# Shaping a nanobody against YhbY

The target is the ribosome assembly RNA-binding protein YhbY from Gammaproteobacteria.

Target sequence: MELSERQKRYLRALGHRLQPVVRLGAAGASEAVVQELDRALAHHELLKVKVRAADRRQRDALLARLCEATGAALVLRIGHTALLYRPRPEDPRIKLPPP

Starting nanobody, numbered sequentially along its chain: QVQLQESGGGLVQPGGSLRLSCAASGSISLNGSAGWYRQDPGKGRELVALILRSDRTYYAGSVKGRFTISRDNAKNTVYLEMSSLKPEDTAVYYCNALNLGSPIIFSLFWGQGTQVTVSS

A model of the two together, with the target as the first chain:
Amino acid sequence: MELSERQKRYLRALGHRLQPVVRLGAAGASEAVVQELDRALAHHELLKVKVRAADRRQRDALLARLCEATGAALVLRIGHTALLYRPRPEDPRIKLPPP
Amino acid sequence: QVQLQESGGGLVQPGGSLRLSCAASGSISLNGSAGWYRQDPGKGRELVALILRSDRTYYAGSVKGRFTISRDNAKNTVYLEMSSLKPEDTAVYYCNALNLGSPIIFSLFWGQGTQVTVSS
């Protein structure tokens, strides 16, 4: 999904104080981790994940795979923490500003 | 039970080449990202290479420039072409892949592994 810079700024402000609710190990995304993330996104829409990876390239690859698997957008990445967003399809709890 | 089947492993001398293949058994479409991992005894699985649905790729630093991941959607198969092999590449190689159904329903599948041994 594509988010405007305005929408990303809005989501970053909302997510500023969130703590990671899902952790990903260096071995990558297991089926269980992807299912856990899917359930968390359905409940929260906006959440943080923590990714333990050997290096930056591995972290970015794992995050890209998670977003692909769940349909989430990557809003922000700081160190080993990433802010992900996926609205509920039929009544998003978070109301995004216009693009 | 649906499984991915790796093949193409074996014994090779340093500097040699191998091509690993990962094919789905049954009617699964490999329509999402796929990856190759390797595992030494007593260690966790290390991501070696990843190909996304968009065909964008990632490689571990230890294999970049020597390994190439690719896939053939018509054959429902993912490949790892390995060249300039080193003894340090000795490991069991596993593939995994996502089957992307509806946006909410997806499955991650792992293969059983294929041994690669690089030794003189």
């Amino acid at each position: 999904m594509e988010l405007s810079e305005r929408q990303k700024r809005y989501l970053r402000a909302l997510g500023h104080r969130l703590q990671p609710v899902v952790r990903l190990g260096a071995a990558g995304a297991s089926e269980a981790v992807v299912q856990e993330l899917d359930r968390a996104l359905a409940h929260h829409e906006l959440l943080k994940v923590k990714v333990r990876a050997a290096d930056r390239r591995q972290r970015d690859a794992l995050l890209a795979r998670l977003c692909e698997a769940t349909g989430a957008a990557l809003v922000l990445r700081i160190g080993h923490t990433a802010l992900l967003y996926r609205p509920r399809p039929e009544d998003p709890r978070i109301k995004l500003p216009p693009p | 039970q649906v499984q991915l089947q790796e093949s193409g492993g074996g014994l090779v001398q340093p500097g040699g080449s191998l091509r690993l293949s990962c094919a789905a058994s049954g009617s699964i479409s490999l329509n999402g990202s796929a990856g190759w991992y390797r595992q030494d005894p007593g260690k966790g699985r290390e991501l070696v290479a990843l190909i996304l649905r968009s065909d964008r790729t990632y490689y571990a630093g230890s294999v970049k420039g020597r390994f190439t991941i690719s896939r053939d959607n018509a054959k429902n198969t993912v490949y790892l072409e390995m060249s300039s092999l080193k003894p340090e590449d000795t490991a069991v190689y596993y593939c995994n892949a996502l089957n992307l159904g509806s946006p909410i329903i997806f499955s991650l599948f792992w293969g059983q592994g294929t041994q690669v041994t690089v030794s003189s």

All structures and binding effects here are computed rather than measured, so treat them as plausible estimates.

## The CDR loops facing target Glu31 and Arg65

What does p.Leu108Glu do in the binder's CDR3? Predicted binding is improved, and this variant becomes the working design. Leucine only grazes target Ala29, Ser30, Glu31 and Arg65, whereas glutamate rests against Ser30 and hydrogen-bonds through its own backbone to Glu31. A polar residue may suit this junction of loop and helix, although contacts also shift elsewhere: binder Leu52 gains contact with target Arg65 and Glu68, while binder Ser33 loses its bonds to Glu68.

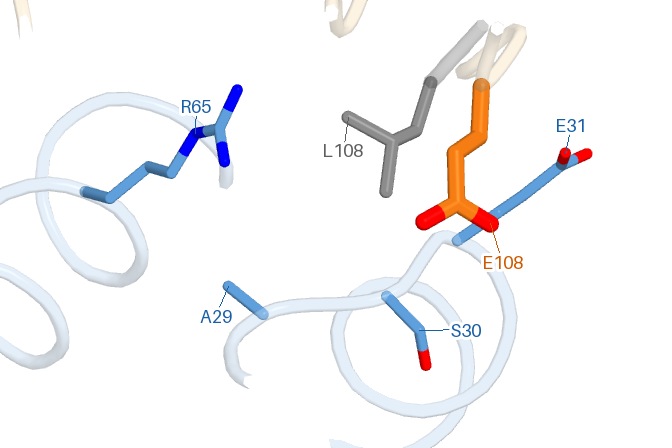
The p.Leu108Glu site, with the old side chain gray, the new one orange, and target Ala29, Ser30, Glu31 and Arg65 blue. In every panel, a dashed line is a polar contact in that particular model; only those that persist from model to model count as bonds in the text.

How does the binder respond to p.Ser33Gly in CDR1? Predicted binding is greatly reduced. Serine lies against target Arg65 and hydrogen-bonds to it through both side chain and backbone. With glycine, the binder cannot be placed reliably on the target. Losing the hydroxyl and loosening the backbone are both possible causes.

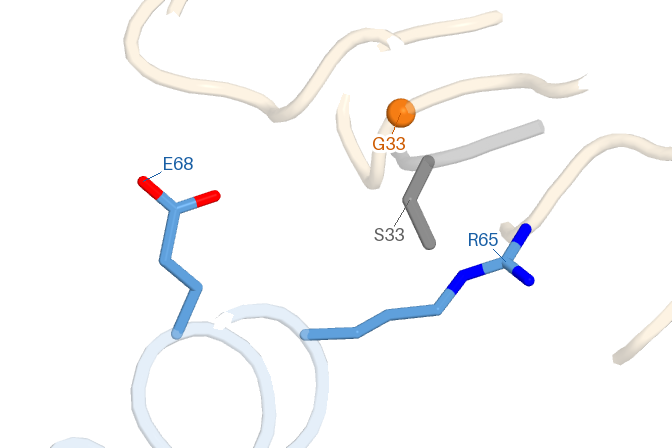
Binder p.Ser33Gly beside target Arg65 and Glu68.

What follows from p.Ser107Arg/p.Glu108Phe in CDR3? Predicted binding is essentially unchanged, and the pair is not kept. Binder Arg107 forms a salt bridge with target Glu31, which serine hardly reaches. Binder Phe108 retains the backbone bond to Glu31 and trades contact with target Ser30 for Ala29, Glu31, Val34 and Arg65. The added contacts bring no net gain, and the individual effects cannot be separated here.

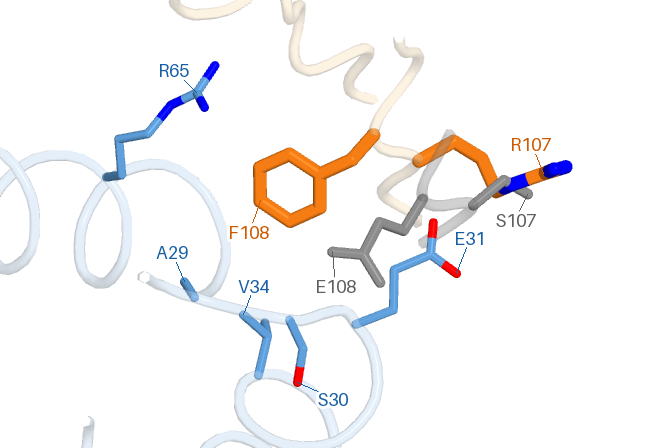
Binder p.Ser107Arg/p.Glu108Phe with target Ala29, Ser30, Glu31, Val34 and Arg65.

## In and around CDR1, and the interface rim

Does a larger ring in CDR2, p.Tyr59Trp, make a difference? It leaves predicted binding about unchanged, so tyrosine stays. Either ring merely brushes target Arg57, and the extra aromatic surface finds no new partner.

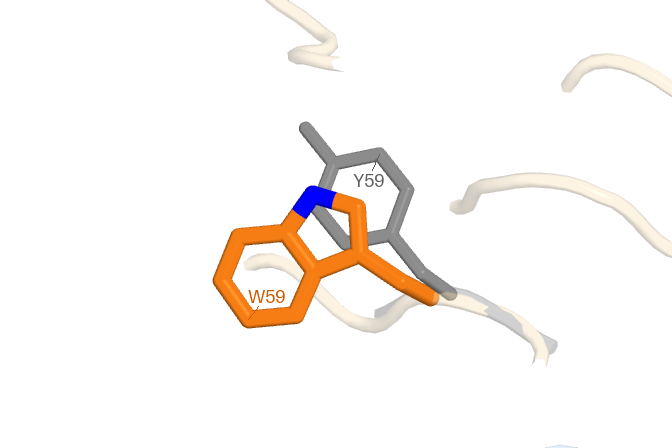
Binder p.Tyr59Trp, with no target residue near enough to draw.

What happens with p.Ala34Val/p.Pro103Arg, in CDR1 and CDR3? Predicted binding is improved, and both substitutions enter the working design. Binder residue 34 has only marginal contact with target Arg65 before and after, and neither proline nor arginine at 103 engages the target consistently. Binder Asn96 does gain a backbone hydrogen bond to Arg65. That suggests an indirect adjustment of the loops, but neither substitution can be credited alone.

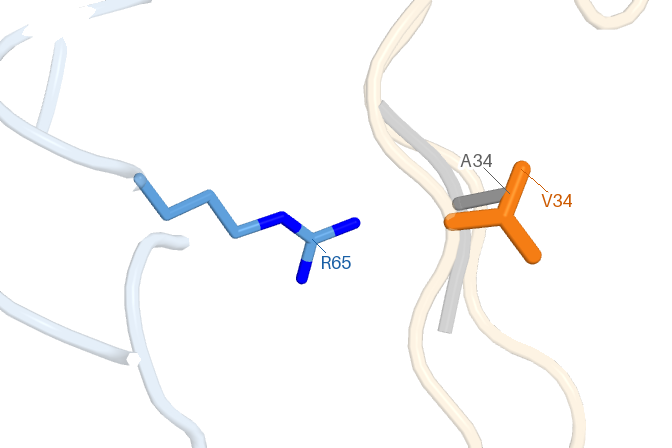
Binder p.Ala34Val next to target Arg65.

How does p.Ser33Tyr/p.Ser107Gly fare in the same loops? Predicted binding is sharply reduced, and no dependable arrangement of the complex emerges. Binder Ser107 has little contact with target Glu31 to lose, whereas binder Ser33 is hydrogen-bonded to target Arg65. Crowding by a bulky ring at 33 is therefore a plausible cause, though the glycine may contribute.

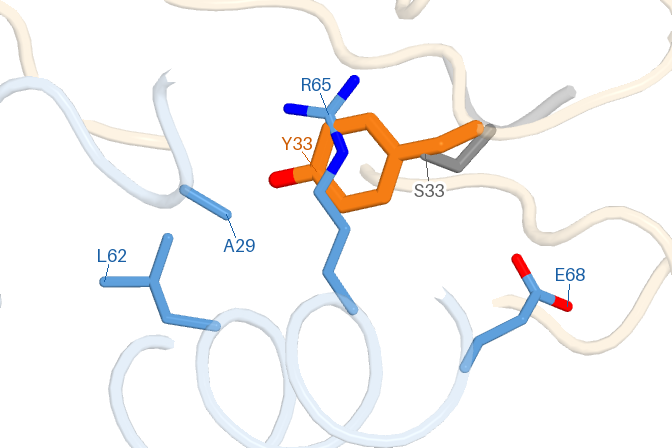
Binder p.Ser33Tyr, overlaid on the earlier design's pose, with target Ala29, Leu62, Arg65 and Glu68.

What does p.Ser107Arg do by itself? Predicted binding is effectively unchanged, and the working design keeps serine. The salt bridge to target Glu31 appears again, and binder Phe106 gains contact with target Val34, while binder Arg53 loses packing against target Glu68. Surface salt bridges often yield little because both charges must shed water, which may be the case here.

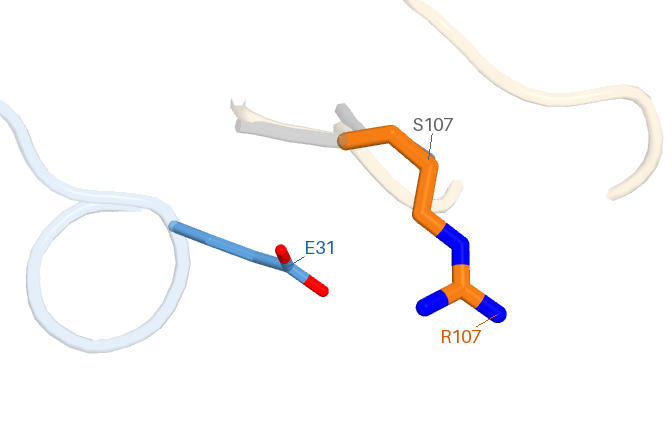
Binder p.Ser107Arg alongside target Glu31.

What about a small polar residue in CDR2, p.Tyr59Asn? This time predicted binding is improved, and Asn59 is carried forward. Like tyrosine, asparagine only skims target Arg57. Elsewhere, binder Phe106 gains contact with target Val34, and binder Ala60 loses contact with target Gln58. These shifts do not clearly explain the result.

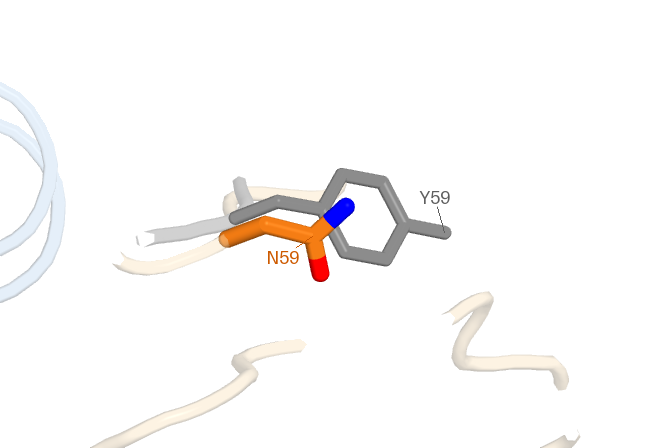
Binder p.Tyr59Asn, with no target residue within drawing distance.

What comes of placing an acid in CDR1 with p.Ser33Asp? Predicted binding is strongly reduced. Aspartate might seem a natural partner for target Arg65, yet serine's hydrogen bonds to that residue give way to a complex with no trustworthy placement. Size and bonding geometry apparently matter more here than complementary charge.

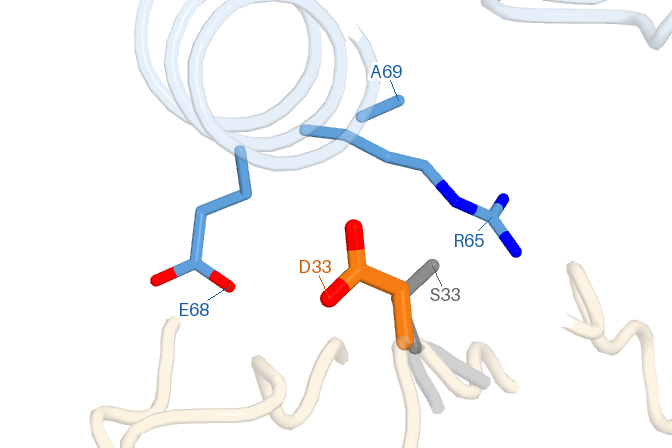
Binder p.Ser33Asp with target Arg65, Glu68 and Ala69.

How does the nearby substitution p.Gly35Arg turn out? Predicted binding is greatly reduced, and the binder's position becomes uncertain. Glycine sits just within reach of target Arg65. A long, positive side chain there would probably crowd and repel that arginine, or disturb the nanobody's own packing.

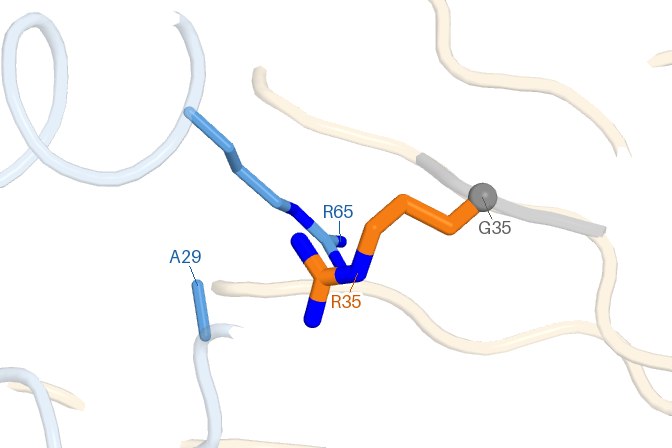
Binder p.Gly35Arg, superimposed on the earlier design's pose, with target Ala29 and Arg65.

## CDR2 along the target helix

What is the effect of p.Tyr58Trp? Predicted binding is markedly reduced. Tyrosine lies across target Asp60, Ala61 and Ala64, whereas tryptophan shifts along the helix to Arg57, Gln58 and Ala61. Binder Leu47 loses its backbone bond to target Gln58 and its contact with Leu62, and binder Ser54 loses its backbone bond to target Glu68. The larger ring seems to unsettle the fit well beyond its own site.

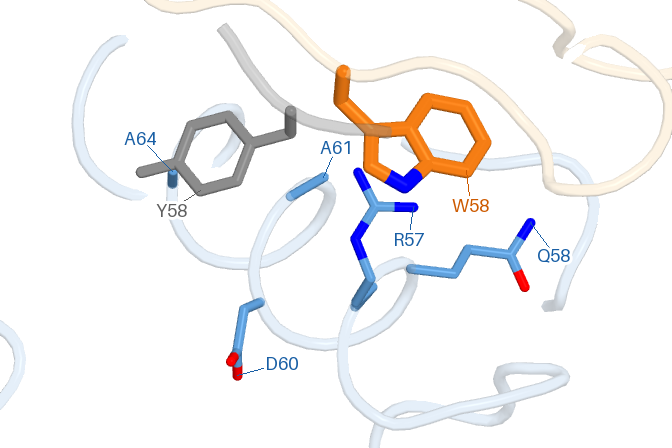
Binder p.Tyr58Trp against target Arg57, Gln58, Asp60, Ala61 and Ala64.

Where does p.Leu52Thr/p.Asn59Tyr lead? It gives much reduced predicted binding. Binder Leu52 spans target Ala64, Arg65 and Glu68, but threonine scarcely reaches Glu68, and the restored Tyr59 only brushes target Arg57 and Gln58. A new salt bridge from binder Arg103 to target Asp38 does not compensate. Lost packing at 52 probably matters, but this variant also reverses a favorable substitution at 59.

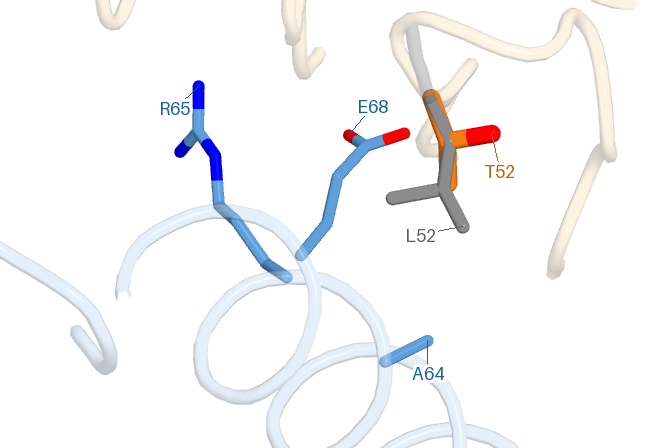
Binder p.Leu52Thr facing target Ala64, Arg65 and Glu68.

What if that position alone changes and stays hydrophobic, as in p.Leu52Val? Predicted binding is again greatly reduced, so leucine remains. Valine keeps contact with target Glu68 but gives up Ala64 and Arg65. Hydrophobicity alone appears insufficient: the site seems to need leucine's reach or shape to cover the alanine and the nonpolar stems of its charged neighbors.

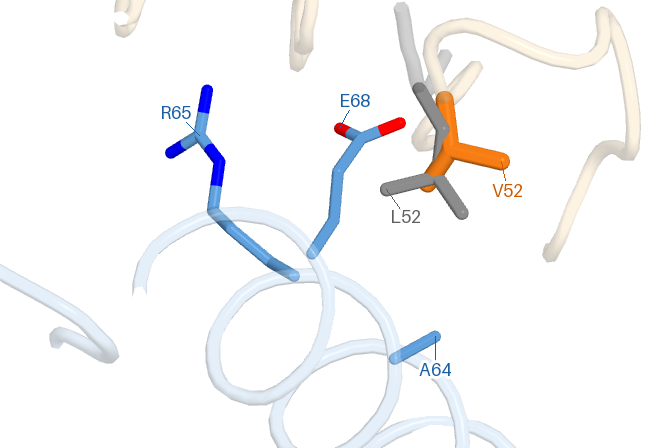
Binder p.Leu52Val with target Ala64, Arg65 and Glu68.

## CDR3 and CDR1 between the target's loop and helices

How does p.Leu98Tyr in CDR3 affect the design? Predicted binding is improved, and Tyr98 joins the working design. Leucine contacts target Arg65, while tyrosine keeps that contact, adds Ala69 and hydrogen-bonds to the backbone of target Ala29. Its ring and hydroxyl thus appear to bridge helix and loop.

The framework adjusts too. Binder Arg45 and Leu47 pair backbone to backbone with target Ala27 and Ala26, respectively, and binder Glu46 bonds to target Gln58. In exchange, binder Tyr37 loses its bond to the Ala27 backbone, and binder Phe106 no longer lies against Ala69.

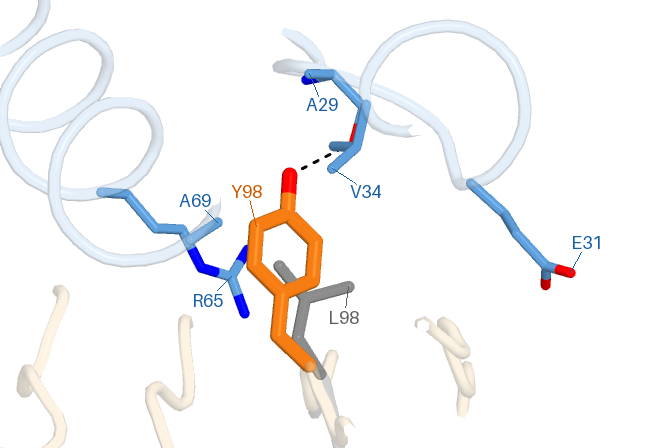
Binder p.Leu98Tyr among target Ala29, Glu31, Val34, Arg65 and Ala69.

What results from exchanging one hydroxyl side chain for another with p.Ser33Thr? Predicted binding is severely reduced, with no reliable bound arrangement. Threonine could in principle reproduce serine's hydrogen bonds to target Arg65, but its extra methyl group may not fit or may misdirect the hydroxyl. Together with the glycine, aspartate and tyrosine variants, this suggests a need for both a hydroxyl and very little bulk.

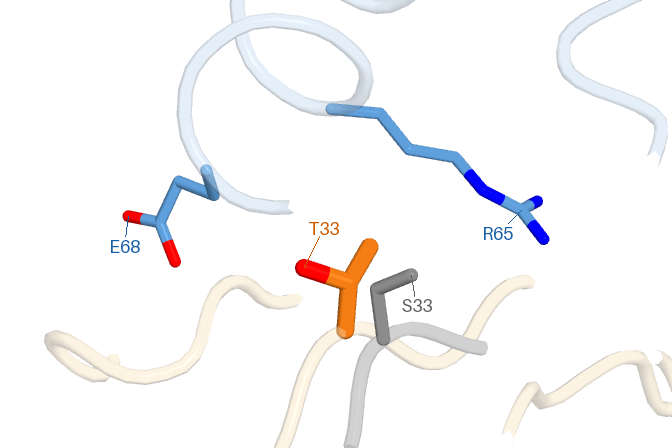
Binder p.Ser33Thr near target Arg65 and Glu68.

What does adding a hydroxyl through p.Phe106Tyr do? Predicted binding is reduced. Phenylalanine nestles against target Glu31 and Val34, whereas tyrosine retains only a glancing contact with Glu31. The backbone pairing of binder Leu47 with target Ala26 also disappears. The hydroxyl may be hard to accommodate beside the nonpolar valine.

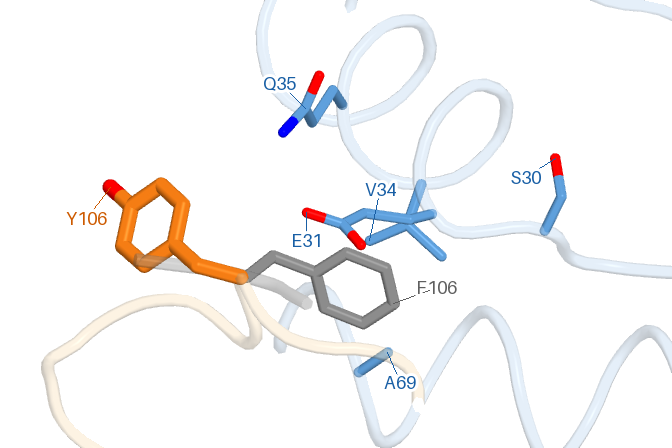
Binder p.Phe106Tyr with target Ser30, Glu31, Val34, Gln35 and Ala69.

How does p.Glu108Phe behave on its own? The substitution reduces predicted binding. In the working design, binder Glu108 touches target Ser30 and Glu31, bonds to Glu31 through its backbone, and also directs its side chain to the Glu31 backbone. Phenylalanine adds contact with target Ala29 but cannot make that side-chain bond. Binder Tyr98 also exchanges its bond to Ala29 for bonds to target Glu68 and Ala69.

Extra packing seems a poor replacement for these polar contacts. The earlier neutral variant containing Phe108 also carries Arg107 and has a different background, so the two are not directly comparable.

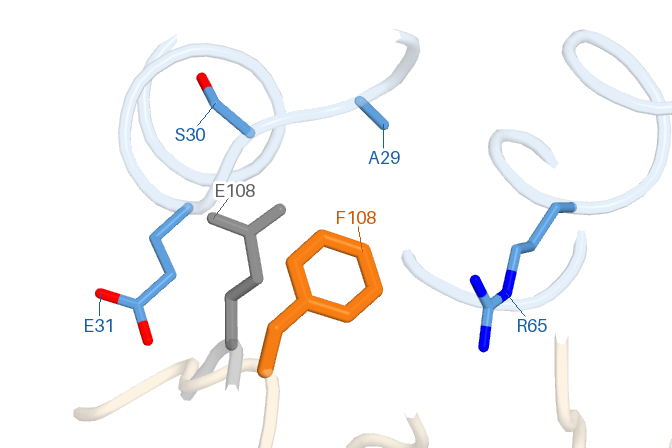
Binder p.Glu108Phe beside target Ala29, Ser30, Glu31 and Arg65.

And what of reversing the charge with p.Glu108Lys? Predicted binding is greatly reduced. Lysine bonds to the backbone of target Ala29, forms no salt bridge with target Glu31, and gives up glutamate's contacts with Ser30 and Glu31. Binder Glu46 also loses its bond to target Gln58. Exposed backbone NH groups at the start of a helix often favor an acid, which could explain why glutamate suits this spot despite the like charge of Glu31.

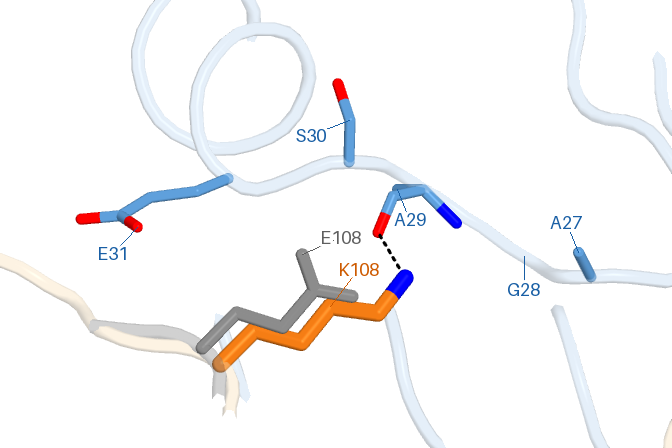
Binder p.Glu108Lys along target Ala27, Gly28, Ala29, Ser30 and Glu31.

What is the outcome of p.Tyr98Ser/p.Phe106Leu? Predicted binding is strongly reduced. Binder Ser98 hydrogen-bonds to target Arg65 but lacks tyrosine's packing and its link to target Ala29. Binder Leu106 keeps target Val34 and loses Glu31. The framework bonds that accompany Tyr98 vanish as well. The aromatic rings probably help seat the binder, though the loss cannot be divided between the substitutions.

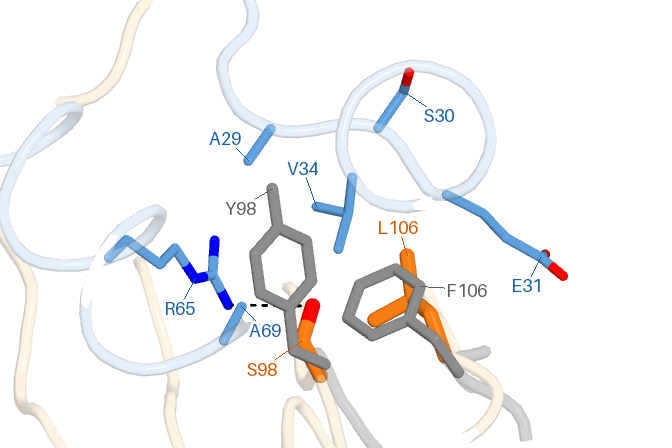
Binder p.Tyr98Ser/p.Phe106Leu with target Ala29, Ser30, Glu31, Val34, Arg65 and Ala69.

## The whole interface

The best design overall carries p.Ala34Val/p.Tyr59Asn/p.Leu98Tyr/p.Pro103Arg/p.Leu108Glu. Its predicted binding is greatly improved over the starting nanobody, and its interface is modelled with confidence.

Its sequence: QVQLQESGGGLVQPGGSLRLSCAASGSISLNGSVGWYRQDPGKGRELVALILRSDRTYNAGSVKGRFTISRDNAKNTVYLEMSSLKPEDTAVYYCNAYNLGSRIIFSEFWGQGTQVTVSS

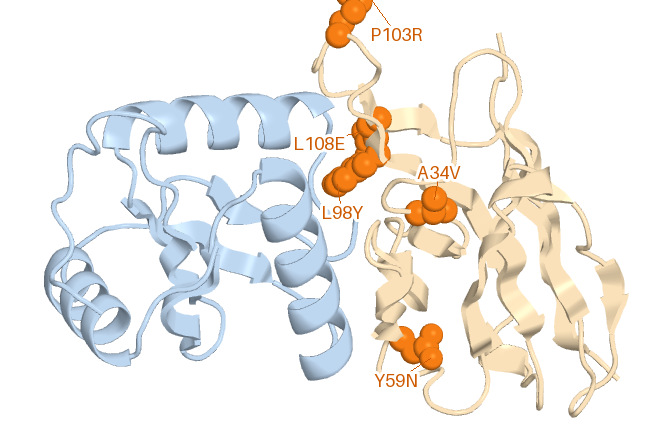
The whole complex, with the target pale blue, the binder pale orange and the side chains that differ from the start as orange spheres.

The predictions favor a binder that surrounds target Arg65 with neutral hydrogen-bonding partners, here Ser33, Tyr37 and Asn96, with glycine at nearby position 35. Along the same helix, they favor nonpolar cover for target Ala61, Leu62 and Ala64, supplied by binder Leu47, Leu50, Leu52 and Tyr58. In CDR3, they favor a tyrosine at 98 that links target Ala29 to Arg65 and Ala69, a phenylalanine at 106 against target Val34, and a glutamate at 108 that can bond to the backbone of target Glu31. Binder Asn59 and the Val34/Arg103 pair are also favored, for reasons their direct contacts leave unclear.

The predictions disfavor every tested replacement of binder Ser33, along with arginine at 35, shorter branched residues at 52, tryptophan at 58, an added hydroxyl at 106 and lysine at 108. Adding a charge opposite to that of a nearby target residue brings no predicted gain at 33, 107 or 108. This surface appears to reward close fit and well-placed hydrogen bonds more than simple charge matching.